Interviewer: Which surface of the target, a DUF3768 domain-containing protein from Hyphomicrobiales, does this 64-residue minibinder cover?

The target sequence is: MLNDTNTATIRSLNDGFRRNLVFGGTVLLTQGVTCLEPDRLAELLEAVRTFDSFTPDNDPHGEHDFGAIDQNAVRYFWKIDYYDLSKKAYSPDPANSTVTQRVMTIMRADEY

The starting binder is: MRPRRFRVSLKDLAEIFAKLAEEQGFTVEYVEEEEDDDGNEAIVLYPKKDGQAYPFEFYAKFYR

The two are predicted to dock like this:
């Protein structure tokens, strides 16, 4: 019961952050992403914002916290991690945004 | 000809993310640049909506 409610809450927080990229967390871009021209970076960010290809195989816990995007013959990953407010440990409750700092990392697959 | 090497500048990152904030109905009044102890650079945008400021950070790692 609580796990199902927590999962739906976590998924909602992740989707909200992923779709806007401005609020609900911090975005970290690795070197494989920051080497892109600005137009290509904007396209990759748009692909992250509109990502909806979750399946039971690639999203078995239903949290919507990871995805793969193929763009211009390169594979990228995005991944949301849940930290406590100090960003030094895992969040004590990822379903509670007041005690969680979400960090989305966008990276080339070969950087993971 | 030499191969071109590209790096998105912090200014380009700030512009991209300021556009995203404006699409969500916010005004971005300030952009700050930060550097952590490991040399990672980040921007901090200060979007406002309904009088509330929302700082957030982006980190760019540079290939050596």
């Amino acid at each position: 019961m609580l796990n199902d409610t927590n999962t739906a809450t976590i998924r909602s927080l992740n989707d909200g952050f992923r779709r806007n990229l401005v609020f609900g967390g911090t975005v970290l871009l690795t070197q494989g992403v920051t080497c892109l021209e600005p137009d290509r970076l904007a396209e990759l960010l748009e692909a992250v914002r509109t990502f909806d290809s979750f399946t039971p195989d690639n999203d078995p816990h239903g949290e919507h916290d990871f995805g793969a995007i193929d763009q211009n013959a390169v594979r990228y990953f995005w991944k949301i991690d849940y930290y406590d407010l100090s960003k030094k440990a895992y969040s004590p409750d990822p379903a509670n945004s007041t005690v969680t700092q979400r960090v989305m990392t966008i990276m080339r697959a070969d950087e993971y | 000809m030499r191969p071109r090497r590209f790096r998105v500048s912090l200014k380009d990152l700030a512009e991209i993310f300021a556009k995203l904030a404006e699409e969500q109905g916010f005004t971005v009044e300030y952009v700050e640049e930060e550097e952590d102890d490991d040399g990672n650079e980040a921007i901090v945008l200060y979007p406002k909506k309904d009088g509330q400021a929302y700082p957030f950070e982006f980190y760019a790692k540079f290939y050596r």

Designer: It covers a largely hydrophobic patch made of the target's T26 to L29 strand, the loop carrying L21, V22 and F23, and helical residues including T34, P38, L41, L45 and R49. The binder's third strand pairs with that target strand through backbone hydrogen bonds from Y59 and K61, while its first helix lays I16, F17 and L20 across the patch. Every structure and binding effect discussed here is computed, not measured.

Interviewer: What does K61L do in the binder's third strand?

Designer: Predicted binding stays about the same, so the parent sequence is kept. Lysine rests against target L28 and hydrogen-bonds through its backbone to target L29 and T34, whereas leucine meets target V27 instead. Binder F17 gains target L21, while binder F58 and Y59 lose their packing against target V27 and T26, so gains and losses may cancel.

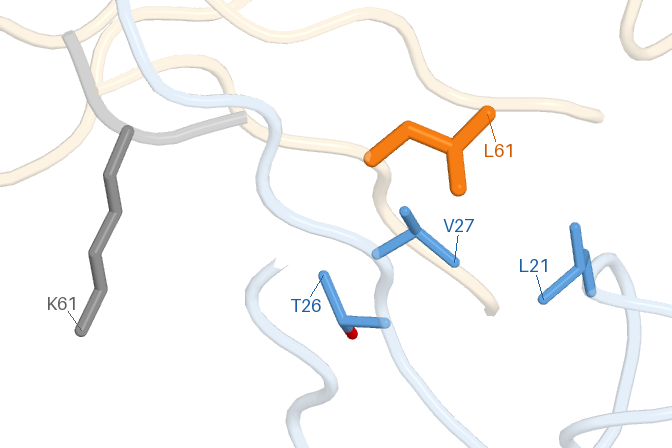
Binder change K61L is shown with the old binder laid onto the new pose, the old side chain gray, the new one orange, and target L21, T26 and V27 blue. Throughout, dashed lines are the polar contacts of just the one model drawn; only those that persist from model to model count as bonds in the text.

Interviewer: And F17L, in the first helix?

Designer: That is predicted to impair binding and is dropped. Phenylalanine contacts target V27 and L45, and with leucine the binder cannot be placed reliably. Leucine is also hydrophobic, so the ring's size or shape probably matters for bridging the target's strand and helix.

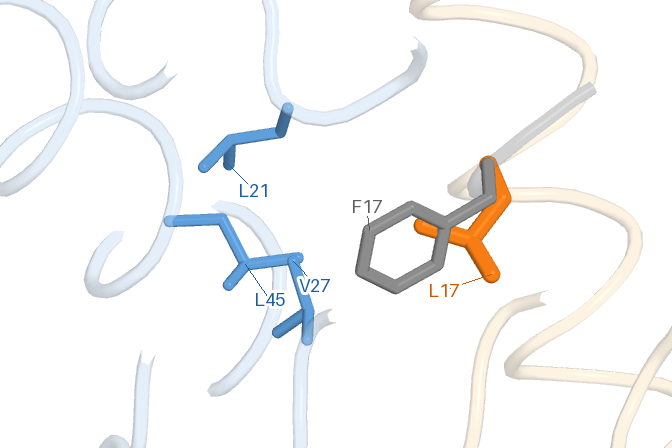
Binder change F17L is shown with target L21, V27 and L45.

Interviewer: How does the third strand take F56D?

Designer: The mutant comes out level in the prediction and is not kept. Phenylalanine lies against target V22, while aspartate finds no lasting partner, and binder F58 loses target V27. Possibly in compensation, binder R7 forms a salt bridge with target E37, and binder Q24 hydrogen-bonds to the backbone of target N20.

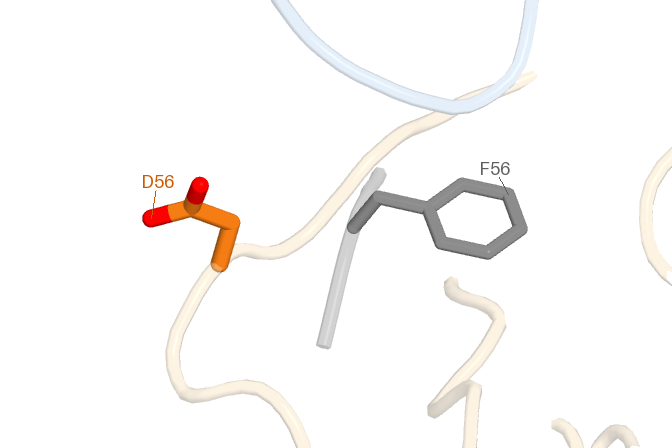
Binder change F56D is shown with the old binder laid onto the new pose and no target residue close enough to draw.

Interviewer: What about reversing the neighboring charge with E57K?

Designer: It makes little difference to predicted binding, and the parent sequence stays. Glutamate only grazes target T26, V27 and K87, and lysine only grazes target G25, T26 and V27. Neither charge seems engaged enough to matter here.

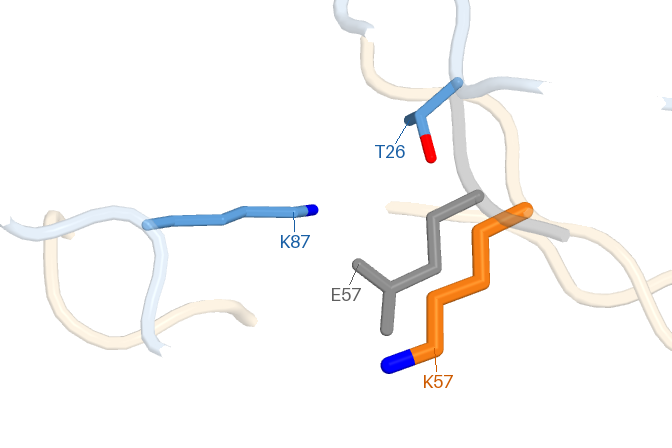
Binder change E57K is shown with target T26 and K87.

Interviewer: How does D12L/F62E fare?

Designer: It comes out far behind in the prediction and is discarded. Binder D12, in the helix, sits against target P38, and binder F62, in a loop, brushes target Q31. The mutant has no dependable pose, so the contacts cannot say which change is responsible.

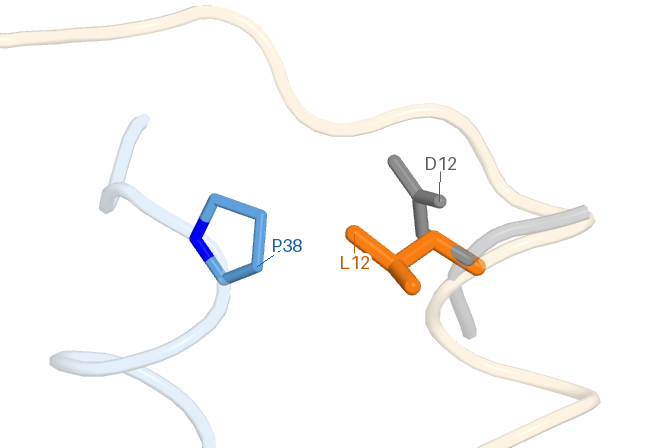
Binder change D12L is shown with target P38.

Interviewer: And V8K/P47I, in a loop and the second strand?

Designer: Predicted binding is essentially unchanged, and neither change is adopted. Binder V8 has a backbone hydrogen bond with target T34 and nestles against target T34 and L41, all of which lysine gives up. Binder P47 contacts target F23, while isoleucine merely skims target V22. Binder F56 gains target L21, but that hardly explains why the losses cost so little.

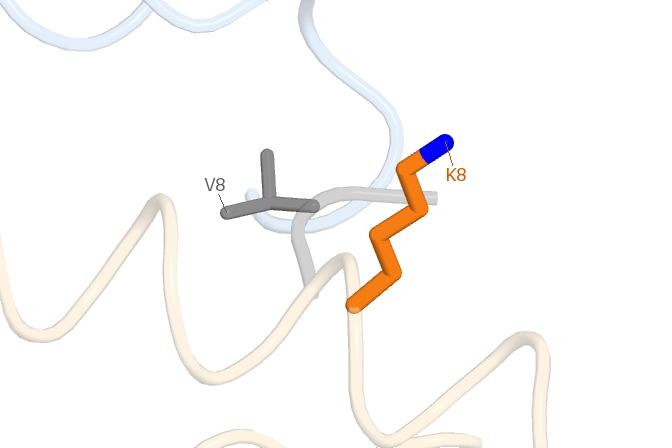
Binder change V8K is shown with the old binder laid onto the new pose and no target residue near enough to draw.

Interviewer: What happens with D12E/K61L?

Designer: It ties in the prediction, so the parent sequence stands. Glutamate keeps aspartate's charge and its contact with target P38. Binder L61 only lightly touches target L28, L29 and T34, where lysine has packing and backbone hydrogen bonds, so that lysine again looks replaceable.

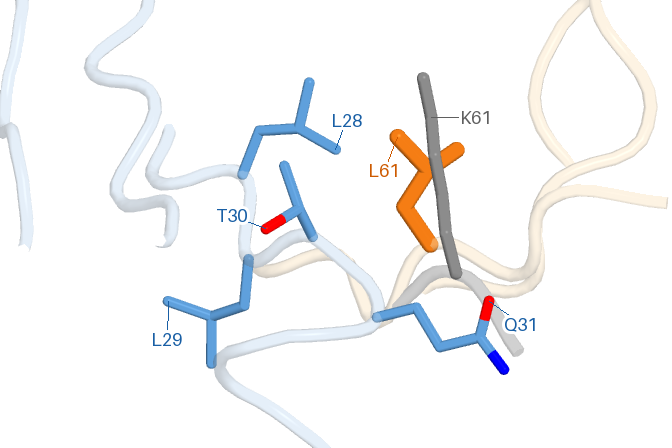
Binder change K61L is shown with target L28, L29, T30 and Q31.

Interviewer: And with D12E/F58I?

Designer: This pair is predicted to improve binding, and the mutant becomes the parent sequence. Binder position 12 still meets target P38. In the third strand, binder F58 contacts target V27, whereas isoleucine contacts target L29. A branched, strand-favoring side chain may fit well beside that leucine, though F58I never appears alone, so the credit belongs to the pair.

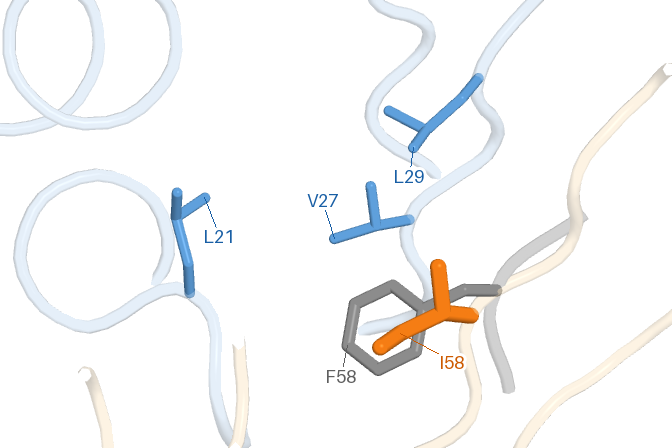
Binder change F58I is shown with target L21, V27 and L29.

Interviewer: What does R7E/V8T do in the loop before the helix?

Designer: It leaves predicted binding about where it is and is not carried forward. Either residue at binder position 7 just brushes target T34, C35 and L36. Threonine keeps valine's backbone bonds to target T34 and L36 and its contact with L41, trading packing against T34 for another hydrogen bond to the L36 backbone. Elsewhere, among other shifts, a backbone bond to target V27 passes from binder E57 to K61.

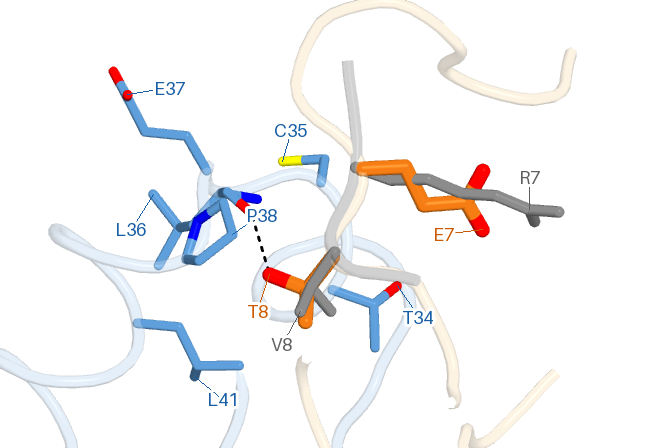
Binder changes R7E/V8T are shown with target T34, C35, L36, E37, P38 and L41.

Interviewer: How about F56I?

Designer: The prediction is a draw, so phenylalanine stays. In this parent sequence its ring spans target L21, V22 and F23, while isoleucine reaches only V22, and binder E57 loses its backbone bond to target V27. As with aspartate, the position appears more tolerant than its contacts suggest.

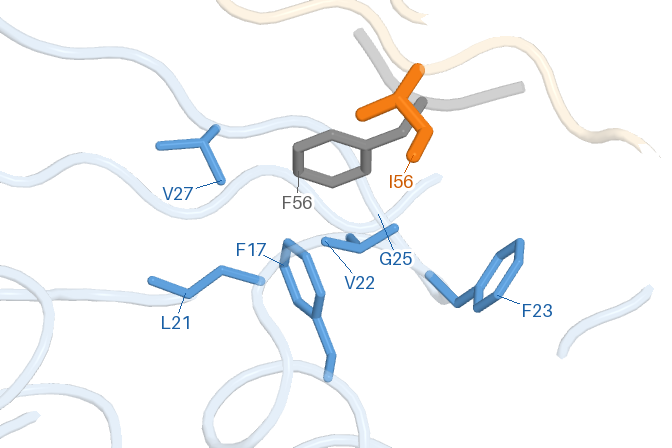
Binder change F56I is shown with the target's F17, L21, V22, F23, G25 and V27.

Interviewer: E12Y/A60F puts rings in the helix and third strand. What follows?

Designer: The mutant comes out behind in the prediction and is set aside. Tyrosine contacts target P38, as glutamate does. Binder F60 presses against target L29 and T34, which alanine scarcely reaches, and binder F62 and Y63 gain target Q31 and E111. These added contacts do not explain the decline, though the lost negative charge might contribute.

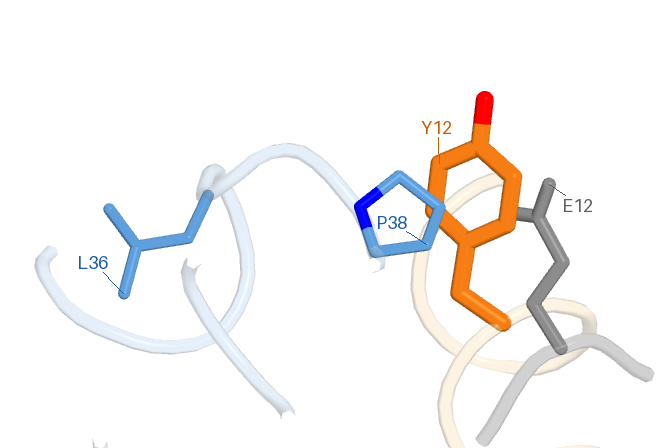
Binder change E12Y is shown with target L36 and P38.

Interviewer: And I58W/F62H?

Designer: Together they are predicted to impair binding, so neither is kept. Tryptophan lies against target T26 and V27 instead of isoleucine's partner, L29, and histidine loses phenylalanine's faint touch on target Q31 and T34. Binder E57 also loses its backbone bond to target V27, and binder Y63 leaves target Q31. The bulky tryptophan may disturb the strand pairing, but its effect is not isolated.

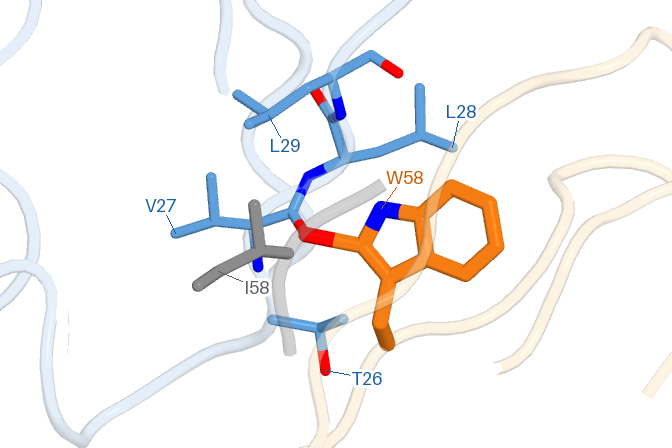
Binder change I58W is shown with target T26, V27, L28 and L29, with the old binder laid onto the new pose.

Interviewer: What does E12L do by itself?

Designer: In the prediction it comes out behind, and glutamate stays. Both side chains rest against target P38, so contact alone gives no explanation. Since every mutant with leucine or tyrosine here falls behind, I infer that this position prefers an acidic, or at least strongly polar, residue.

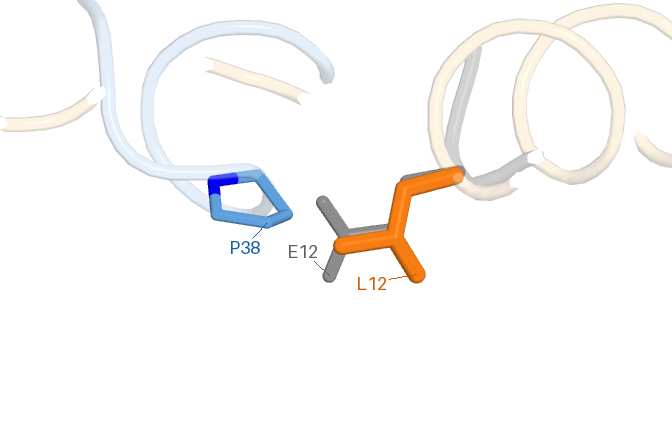
Binder change E12L is shown with target P38.

Interviewer: Where does R7A/F17Q land?

Designer: It is predicted to impair binding severely and is rejected. Binder R7 only skirts target T34, C35 and L36, whereas binder F17 sits against target V27 and L45. The mutant cannot be positioned with confidence. A polar amide probably suits that hydrophobic spot poorly, consistent with the ring's loss in F17L, although R7A may contribute.

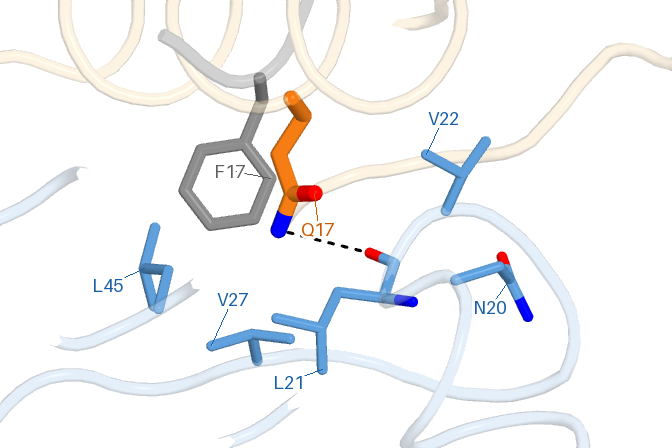
Binder change F17Q is shown with target N20, L21, V22, V27 and L45.

Interviewer: What about P47L, in the second strand?

Designer: It comes out far ahead in the prediction and becomes the parent sequence. Proline by now only grazes target V22, while leucine settles against it. Binder K61 gains target Q31, and binder V8 loses its backbone bond to target T34. Leucine's shape may matter more than simply removing proline, since isoleucine hardly reaches target V22 and brings no gain, albeit alongside V8K in an earlier parent sequence.

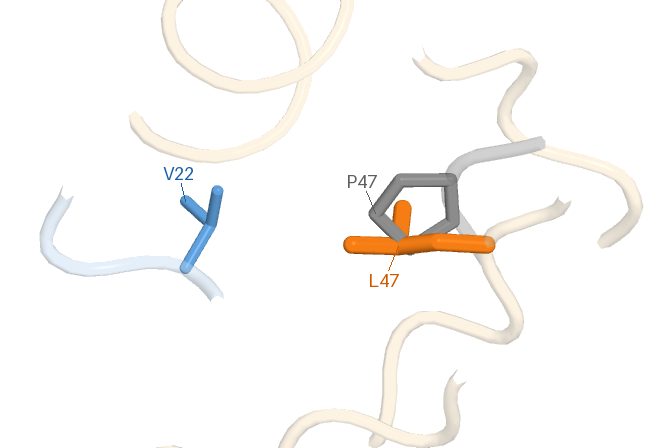
Binder change P47L is shown with target V22.

Interviewer: How does F6G/F62Y do, in the loops near either end?

Designer: The pair is predicted to improve binding, and both changes join the parent sequence. Glycine, like phenylalanine, has only glancing contact with target L36, E37 and P38, and either ring at binder position 62 lies against target T34. Glycine adds flexibility and tyrosine a hydroxyl, but the contacts neither explain the gain nor assign it to one change.

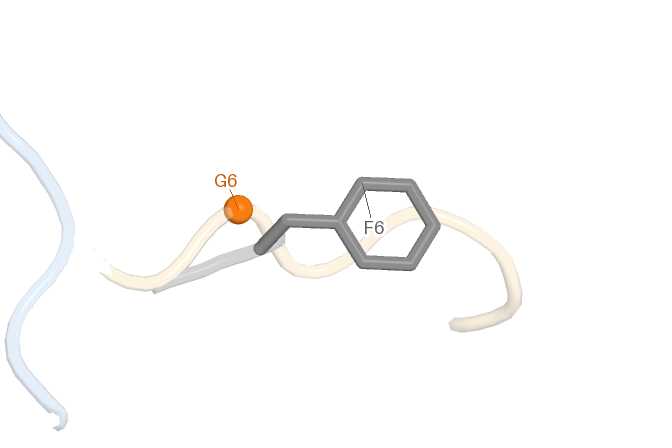
Binder change F6G is shown with no target residue close enough to draw.

Interviewer: And V8T alone?

Designer: Predicted binding holds steady, so valine remains. Both residues contact target P38 and L41 and pair with the backbone of target L36. Threonine swaps packing against target T34 for a backbone bond and adds a hydrogen bond to the L36 backbone, while binder L13 gains target L41. The cost of taking a hydroxyl out of water may offset those gains.

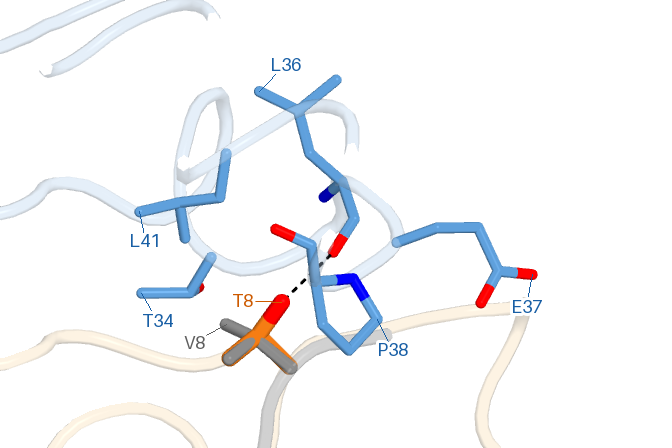
Binder change V8T is shown with target T34, L36, E37, P38 and L41.

Interviewer: Which design is best overall?

Designer: The one carrying F6G/D12E/P47L/F58I/F62Y comes out far ahead of the start in the prediction, with a confidently modelled interface.

Its sequence is: MRPRRGRVSLKELAEIFAKLAEEQGFTVEYVEEEEDDDGNEAIVLYLKKDGQAYPFEIYAKYYR

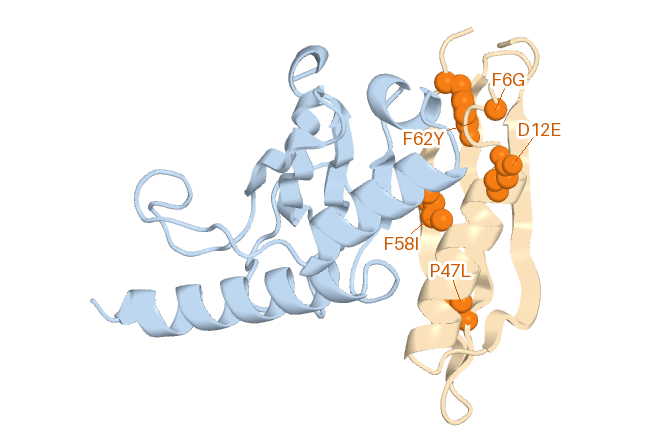
The whole final complex is shown with the target pale blue, the binder pale orange and the side chains that differ from the start as orange spheres.

Interviewer: So what does this target want from a binder?

Designer: The predictions favor a paired strand surrounded by hydrophobic contacts. Binder E57, Y59 and K61 make backbone bonds with target V27 and L29, and the side chains at 57 and 61 appear replaceable, as do those at 8 and 56. Binder F26 and Y54 cover target F23, while binder I16 and L20 meet target P38 and R49.

The clearest preferences on the binder are phenylalanine at 17 against target V27 and L45, leucine at 47 against target V22, and an acidic residue at 12 beside target P38. Isoleucine at 58, glycine at 6 and tyrosine at 62 are favored only as parts of pairs. The predictions argue against a smaller or polar side chain at 17, leucine at 12, and the bulky combinations E12Y/A60F and I58W/F62H, even where these make new contacts.